# Substitutions in a minibinder against 2-amino-1-hydroxyethylphosphonate dioxygenase

Target sequence: MGLRLADIEKLFRDHGHIAYSGEGVSQLEHALQSAMQGEQEGAEEPLIVAALLHDLGHLLNLQGETPTARGIDDQHQYFAIPFIRPLFGPEVIEPIRLHVDAKRALCSLEPDYYEALSEDSKRSLTLQGGIYTQAETDAFLEKPFAEEAIRLRRWDDGAKVAGLATPPLAHYLAMVERCKL

Starting binder sequence: QSAIEAFLEDLKQFIIIQMRIFGLSKSEAEKRASKIVKDVAKSVDEDDPQAKMDKMLAKVLKTLAKIKKKLSQ

The predicted pose of the binder on its target:
């Protein structure tokens, strides 16, 4: 049961009001703010689509509450991938798969980045295996789409502004349609 | 073939996540995931890669629903 574009819209419509753990925005608001930052930065549409969809696993998993508050790494960057890989090329898929790795790498590369992480992001970082070693960071940086994953991760970090105006979901769903295989 | 190979790894990771949520250990989750993926890949007779991936995902979801029901006894 792979997702269709209408299924993506329905997921956001039906479940997008679920709280984005501890940050004062909904999952839908977080997705829209992530995509908007990519758009404002002039990113190519596949990466903007990756930003919109990067937390889709939280909507699909339907656990309801914040698993990190219960001490569980939900691995959301992987949960949605089998549902969307039939729809998109690697330029959408890989940044999503890698955006948690990007967080772990950024913490190693930029000590101030770690200090600036929200409490929820620091908690999930520990569950996800912690700050990357130098060797792990070097390996990550050599992966295809590592730079894109880092860009996406920074948008993810900034998508926590309560009440921020964004383009509507339909604006970004048009981009999703254009990026479909 | 690389798209199907990538997708099989996607399914394996997805199943591991579900098994861990169900309460299984990492070792048990990996063991079950490997077997389920192997069985599902073998069972789907479809030429179109996207249709094949859709059918494999559907079978995995059905299998996971059965396992969840059994574990909730």
């Amino acid at each position: 049961m792979g997702l269709r574009l209408a299924d993506i819209e329905k997921l956001f419509r039906d479940h997008g009001h679920i709280a984005y753990s501890g940050e004062g925005v909904s999952q839908l608001e977080h997705a829209l703010q992530s995509a908007m930052q990519g758009e404002q930065e002039g990113a190519e549409e596949p990466l903007i689509v990756a930003a919109l969809l990067h937390d889709l696993g939280h909507l699909l998993n339907l656990q309801g509450e914040t698993p990190t508050a219960r001490g569980i790494d939900d691995q959301h960057q992987y949960f949605a991938i089998p549902f969307i890989r039939p729809l998109f090329g690697p330029e959408v898929i890989e940044p999503i798969r890698l955006h948690v790795d990007a967080k772990r790498a950024l913490c190693s590369l930029e000590p101030d980045y770690y200090e600036a992480l929200s409490e929820d992001s620091k908690r999930s970082l520990t569950l996800q295996g912690g700050i990357y070693t130098q060797a792990e960071t070097d390996a990550f940086l050599e992966k295809p789409f590592a730079e894109e994953a880092i860009r996406l991760r920074r948008w993810d970090d900034g998508a926590k502004v309560a009440g921020l105006a964004t383009p509507p979901l339909a604006h970004y769903l048009a981009m999703v349609e254009r990026c479909k295989l | 073939q690389s798209a199907i190979e990538a997708f099989l790894e996607d399914l394996k990771q997805f199943i591991i996540i579900q098994m861990r949520i169900f309460g299984l250990s990492k070792s048990e989750a990996e063991k079950r995931a490997s077997k389920i993926v192997k069985d599902v890949a073998k069972s789907v007779d479809e030429d179109d890669p996207q249709a094949k991936m859709d059918k494999m995902l559907a079978k995995v979801l059905k299998t996971l629903a059965k396992i969840k029901k059994k574990l909730s006894q």

The target is the glycine-forming 2-amino-1-hydroxyethylphosphonate dioxygenase from Pseudomonadota, and the binder is a helical protein of 73 residues. The site centres on a helical stretch of the target where Y78, F79, I81, P82, F83 and P86 form a largely hydrophobic surface, bordered by Q75 and R85. Binder helix 1 lies along this surface, while helix 3 meets part of it and the target's N terminus. All structures and binding effects described here are predicted by computation, and none has been measured.

Each candidate is built from the current lead, initially the starting design, and compared with it.

## The helix 1 face and helix 3

The first candidate, I67A, is predicted to bind about as well as the starting design and is not retained. Position 67 lies late in binder helix 3, where neither isoleucine nor alanine makes lasting contact with the target. The larger side chain appears to add little to the interface.

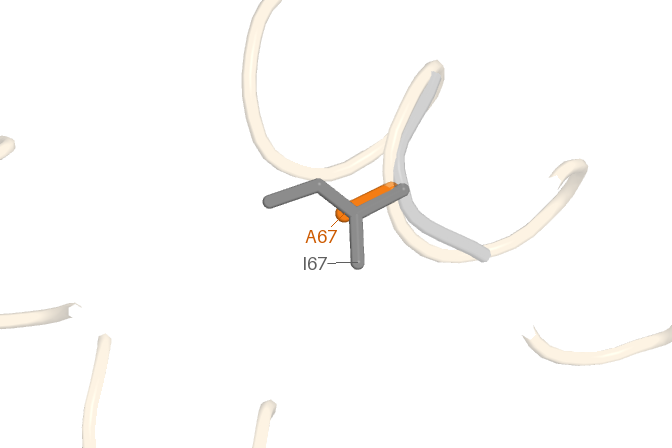
Close-up of I67A, with the old side chain gray and the new one orange; target residues, blue in close-ups, are too distant to be drawn here. Here and below, any dashes link polar atoms that lie close in one sampled model; some don't hold up in repeat predictions, and the text doesn't count them.

With Q1M and Q13L together, the modelled interface improves, and this candidate becomes the current lead. Binder residue 1 stays clear of the target in both forms. In helix 1, Q13 hydrogen-bonds to target Q75 and rests against target Y78, whereas L13 gives up the hydrogen bond and keeps the contact with Y78. A nonpolar side chain may suit that aromatic ring well enough to outweigh the loss, although neither substitution is tested alone.

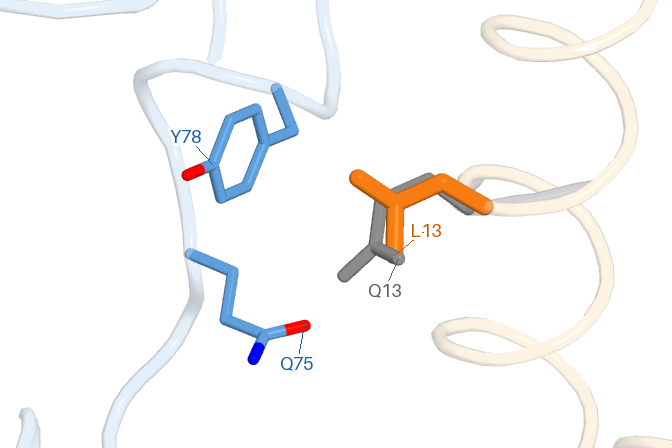
Binder substitution Q13L beside target Q75 and Y78.

A candidate combining F7W, D10P, L57Q and A58Y is predicted to bind far more weakly and is discarded. It cannot be placed reliably on the target, so its new contacts are unknown. In the current lead, binder F7 lies against target P82, R85 and P86, and binder D10 forms a salt bridge with R85. Binder L57 covers target P82 and F83, while A58 only grazes target M1. Proline removes the charge at position 10 and can disrupt a helix, and glutamine brings a polar group to a hydrophobic contact. Both are plausible causes, but the effects cannot be separated.

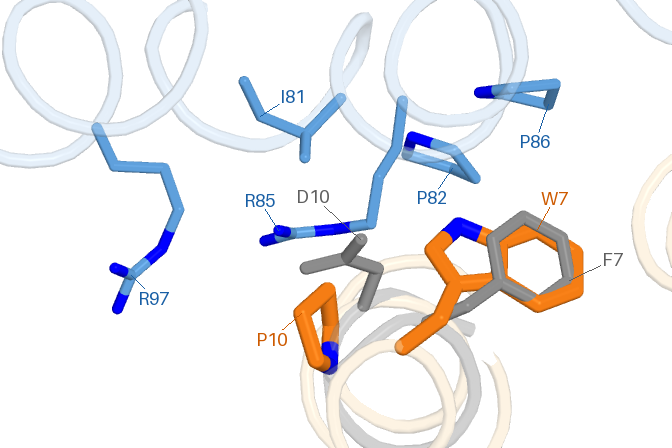
D10P and F7W, with the variant superimposed on the earlier design's pose, beside target I81, P82, R85, P86 and R97.

I21Q is predicted to bind more tightly and is carried forward. Near the end of binder helix 1, I21 makes only marginal contact with target N61, whereas Q21 forms a hydrogen bond to target Q63. This edge of the site is polar, so an amide probably finds a partner there that a hydrocarbon side chain cannot use.

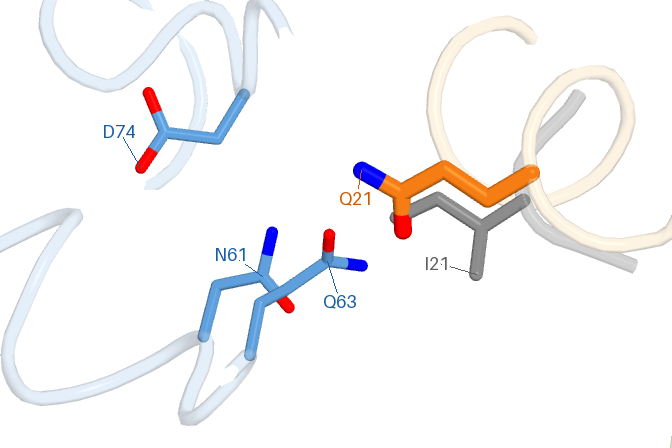
Binder substitution I21Q with target N61, Q63 and D74.

## The surface around target P82

When F7W is made alone, the modelled interface deteriorates, so phenylalanine stays. Binder W7 preserves the contacts with target P82, R85 and P86 and adds a hydrogen bond to the backbone of P82. However, binder L57 in helix 3 loses its own contact with P82. The bulkier indole may disturb the way the two helices share this proline, at a cost that the new hydrogen bond does not repay.

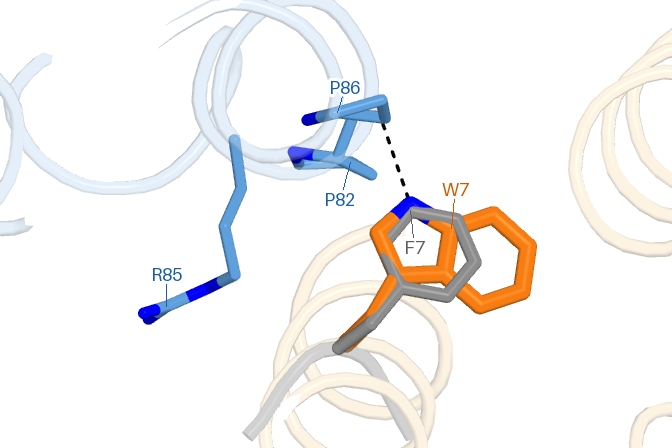
F7W on the binder, shown with target P82, R85 and P86.

The combination of L11F, F14L, Q18D and D54R is predicted to bind much worse and is dropped. In the current lead, binder L11 touches target P82, F14 spans target F79, P82 and F83, and Q18 leans on F79. Binder D54, in helix 3, hydrogen-bonds to the backbone of target G2. No dependable bound arrangement emerges for the candidate. Exchanging the sizes of neighbouring hydrophobic residues, placing a carboxylate by an aromatic ring and reversing a charge could each contribute.

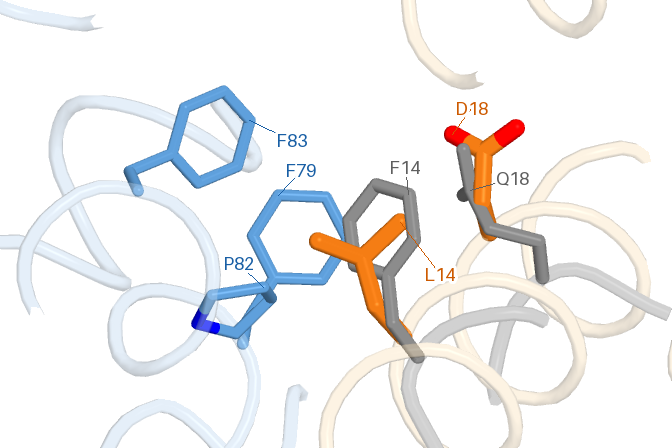
Binder substitutions F14L and Q18D near target F79, P82 and F83.

A6L, F7Y, P49I and K68R together are predicted to bind better, and all four pass into the current lead. Binder L6 contacts target R85, as alanine does, but offers more nonpolar surface to the arginine's aliphatic stem. Binder Y7 retains the contacts with target P82, R85 and P86 and gains a hydrogen bond to the P82 backbone. Binder D10 loses its contact with P82, while L57 keeps the one it loses with tryptophan at position 7.

Tyrosine may therefore supply the hydrogen bond in a shape that fits better than tryptophan. Positions 49 and 68 in helix 3 do not engage the target before or after, but indirect effects remain possible, and no single substitution can be credited.

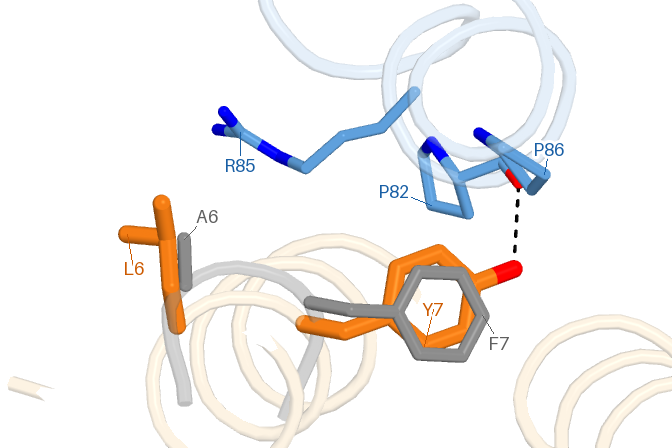
F7Y and A6L on the binder, with target P82, R85 and P86.

## The periphery and the helix 3 face

F22L with K38A leaves predicted binding essentially unchanged, and neither is adopted. Binder position 22 in helix 1 and position 38 in helix 2 have no persistent target partner with either the old or the new side chains, which is consistent with the neutral result.

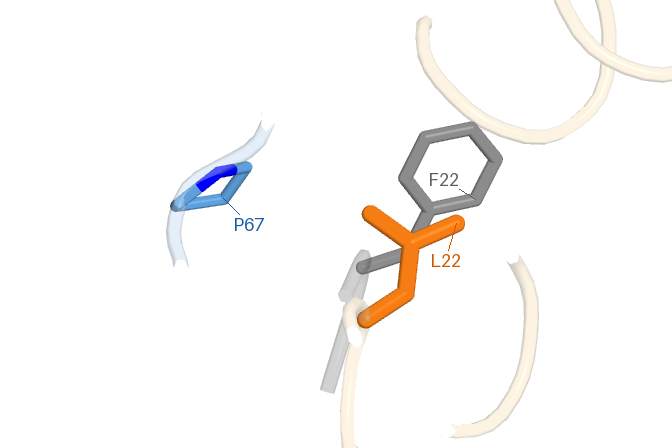
Binder substitution F22L and target P67.

With D48A and M56V, the modelled interface deteriorates sharply, and the pair is rejected. Neither binder position, 48 in a loop or 56 in helix 3, holds a contact with the target before or after. Elsewhere, binder D10 regains its contact with target P82. The contacts do not explain this loss. One possibility is a disturbance within the binder, since aspartate often stabilizes the start of a helix and valine is less comfortable in helices than methionine.

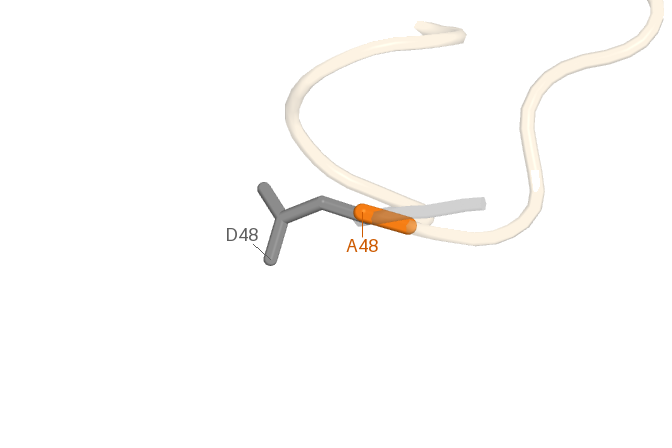
D48A on the binder, with no target residue near enough to be drawn.

The candidate carrying R20K, M53Y, D54E and L61V is predicted to bind more weakly, so the current lead stands. In binder helix 1, K20 just reaches target Q75, where R20 has no lasting contact. In helix 3, Y53 meets target P86 as methionine does. Binder E54 loses the hydrogen bond that D54 makes to the backbone of target G2 and only brushes target M1 and G2, while binder V61 loses leucine's contact with target F83. These losses suggest that side-chain length matters along helix 3, though no substitution is isolated.

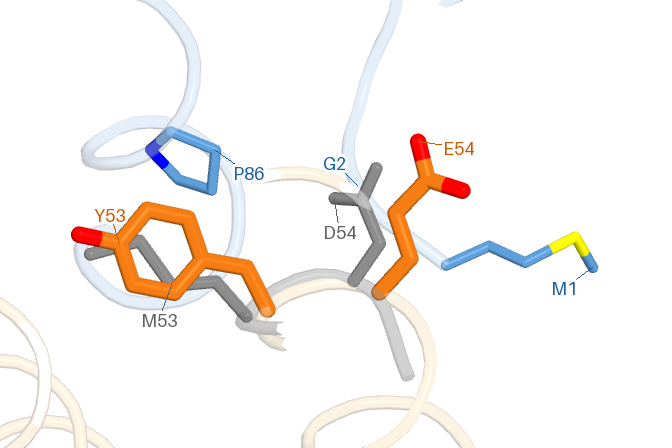
Binder substitutions D54E and M53Y with target M1, G2 and P86.

S72A makes no appreciable difference to predicted binding and is not kept. The residue lies in the binder's C-terminal tail and does not engage the target with or without its hydroxyl group.

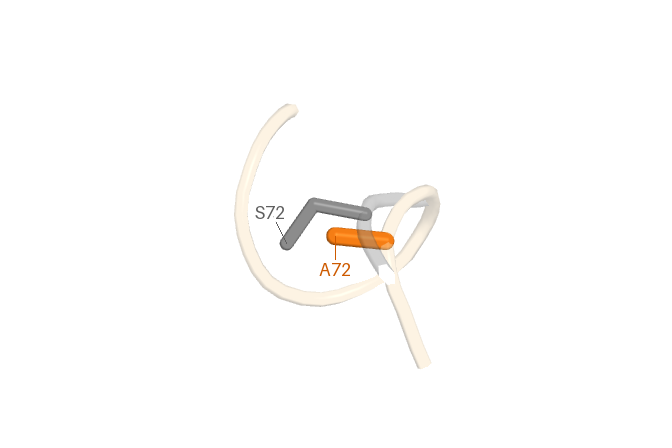
S72A on the binder, with the target too far away to appear.

For A3Q, the modelled interface is about as good as before, and alanine remains. Neither side chain at this early position in binder helix 1 settles against the target. Binder D10 recovers its contact with target P82, with no evident benefit.

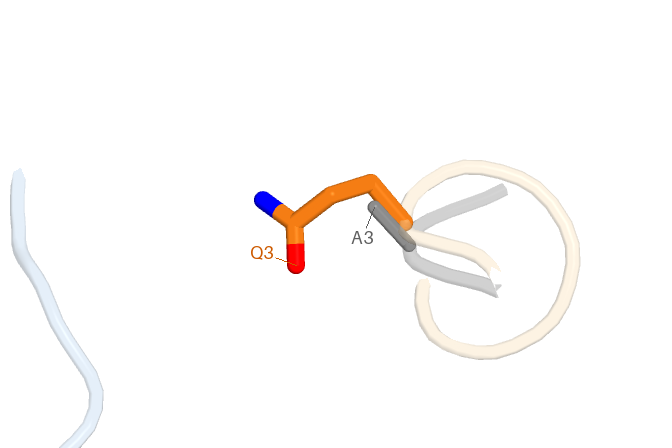
Binder substitution A3Q, with no target residue within drawing distance.

## Helix 1 and its adjoining loop

Y7D, L11F, F14L and I17Q in combination are predicted to bind far worse and are set aside. The candidate's position on the target is too uncertain to assign contacts. In the current lead, binder Y7, L11 and F14 all converge on target P82, and binder I17 lies against target Q75 and F79. The substitutions remove the aromatic rings at 7 and 14, enlarge residue 11, and introduce a charge and an amide along a mostly nonpolar face. Together they probably spoil both its shape and its hydrophobic character.

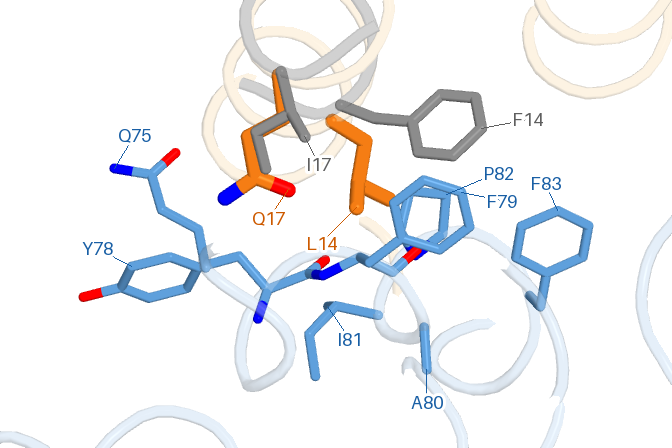
F14L and I17Q, with the variant overlaid on the earlier design's pose, among target Q75, Y78, F79, A80, I81, P82 and F83.

F14M is predicted to bind about as tightly as the current lead, which keeps phenylalanine. Binder M14 reaches the same target residues, F79, P82 and F83, and binder D10 again picks up P82. A flexible hydrophobic chain can apparently stand in for the ring. Leucine at position 14 appears only alongside other substitutions, so its own effect is unresolved.

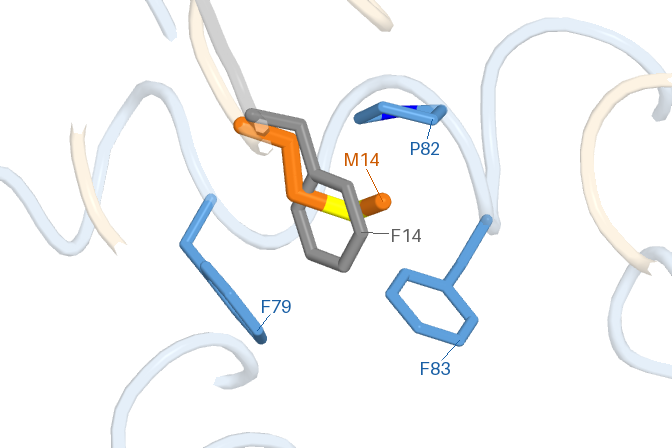
F14M on the binder, beside target F79, P82 and F83.

The single substitution L11T is predicted to bind much more weakly and is not retained. Binder L11 sits against target P82, whereas T11 scarcely reaches it. Threonine is shorter, more polar and less favourable in a helix, so it may both loosen the cover over the proline and unsettle helix 1. Phenylalanine here occurs only in combinations with far worse predicted binding, which gives no evidence that extra bulk would help.

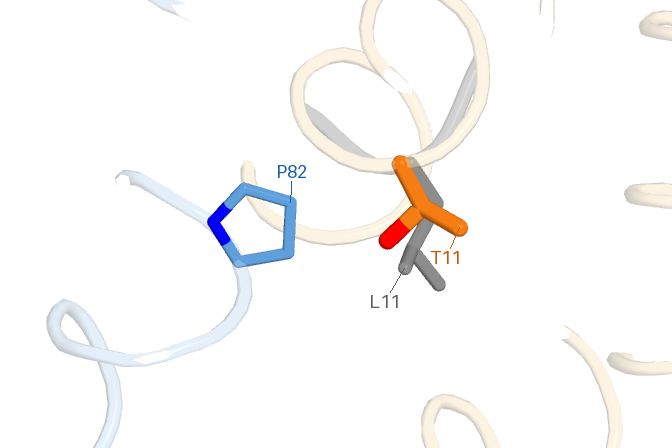
Binder substitution L11T next to target P82.

With G23H, predicted binding holds roughly level, and glycine stays. In the loop after binder helix 1, G23 has no regular target partner, and H23 makes only glancing contact with target R70, apparently too little to matter.

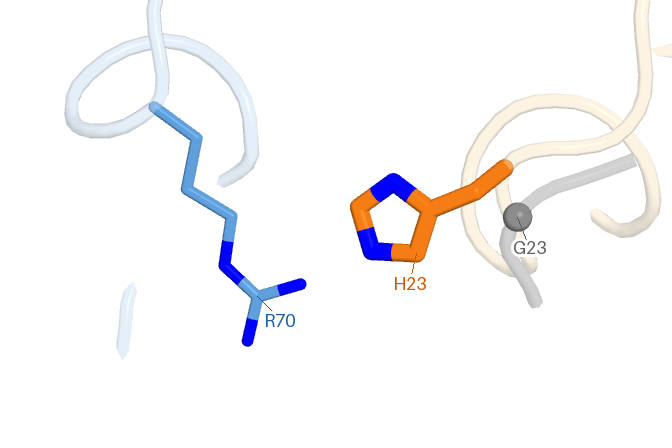
G23H on the binder, shown with target R70.

## The whole interface

The best design overall carries Q1M, A6L, F7Y, Q13L, I21Q, P49I and K68R. It is predicted to bind far better than the starting design, and its interface is modelled with confidence.

Final binder sequence: MSAIELYLEDLKLFIIIQMRQFGLSKSEAEKRASKIVKDVAKSVDEDDIQAKMDKMLAKVLKTLAKIRKKLSQ

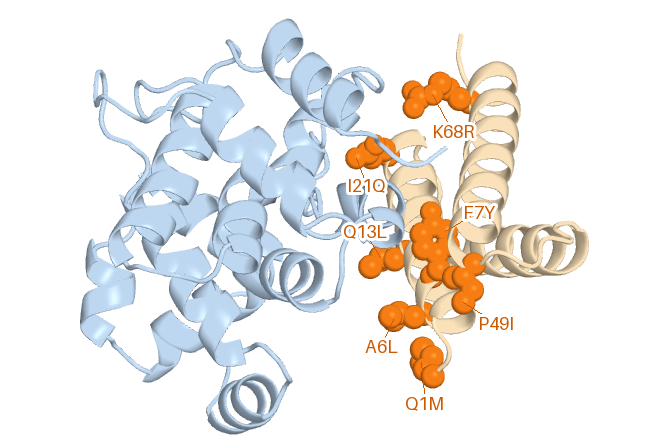
The final complex, with the target pale blue, the binder pale orange and the side chains that differ from the start as orange spheres.

The predictions favor a binder that surrounds target P82 and covers the neighbouring aromatic residues with well-fitted hydrophobic side chains. On binder helix 1, this means tyrosine or phenylalanine at 7, leucine at 11, and phenylalanine or methionine at 14, with L13 against target Y78 and I17 and Q18 against target F79. Target R85 takes a salt bridge from binder D10 and nonpolar contact from L6. Glutamine is favored over isoleucine at binder position 21, although its hydrogen bond to target Q63 is not among the final design's contacts.

On binder helix 3, the favored design uses M53, L57 and L61 to cover target P86, P82 and F83, while Q50 and D54 hydrogen-bond to the target backbone at P86 and G2, respectively.

The predictions argue most directly against tryptophan at binder position 7 and threonine at 11. Combined substitutions also counsel against proline within helix 1, new polar or charged groups on the hydrophobic face, and changes in side-chain length at 54 and 61. Most positions away from the target appear tolerant, but the large predicted loss with D48A and M56V shows that a lack of target contact does not make a residue safe to change.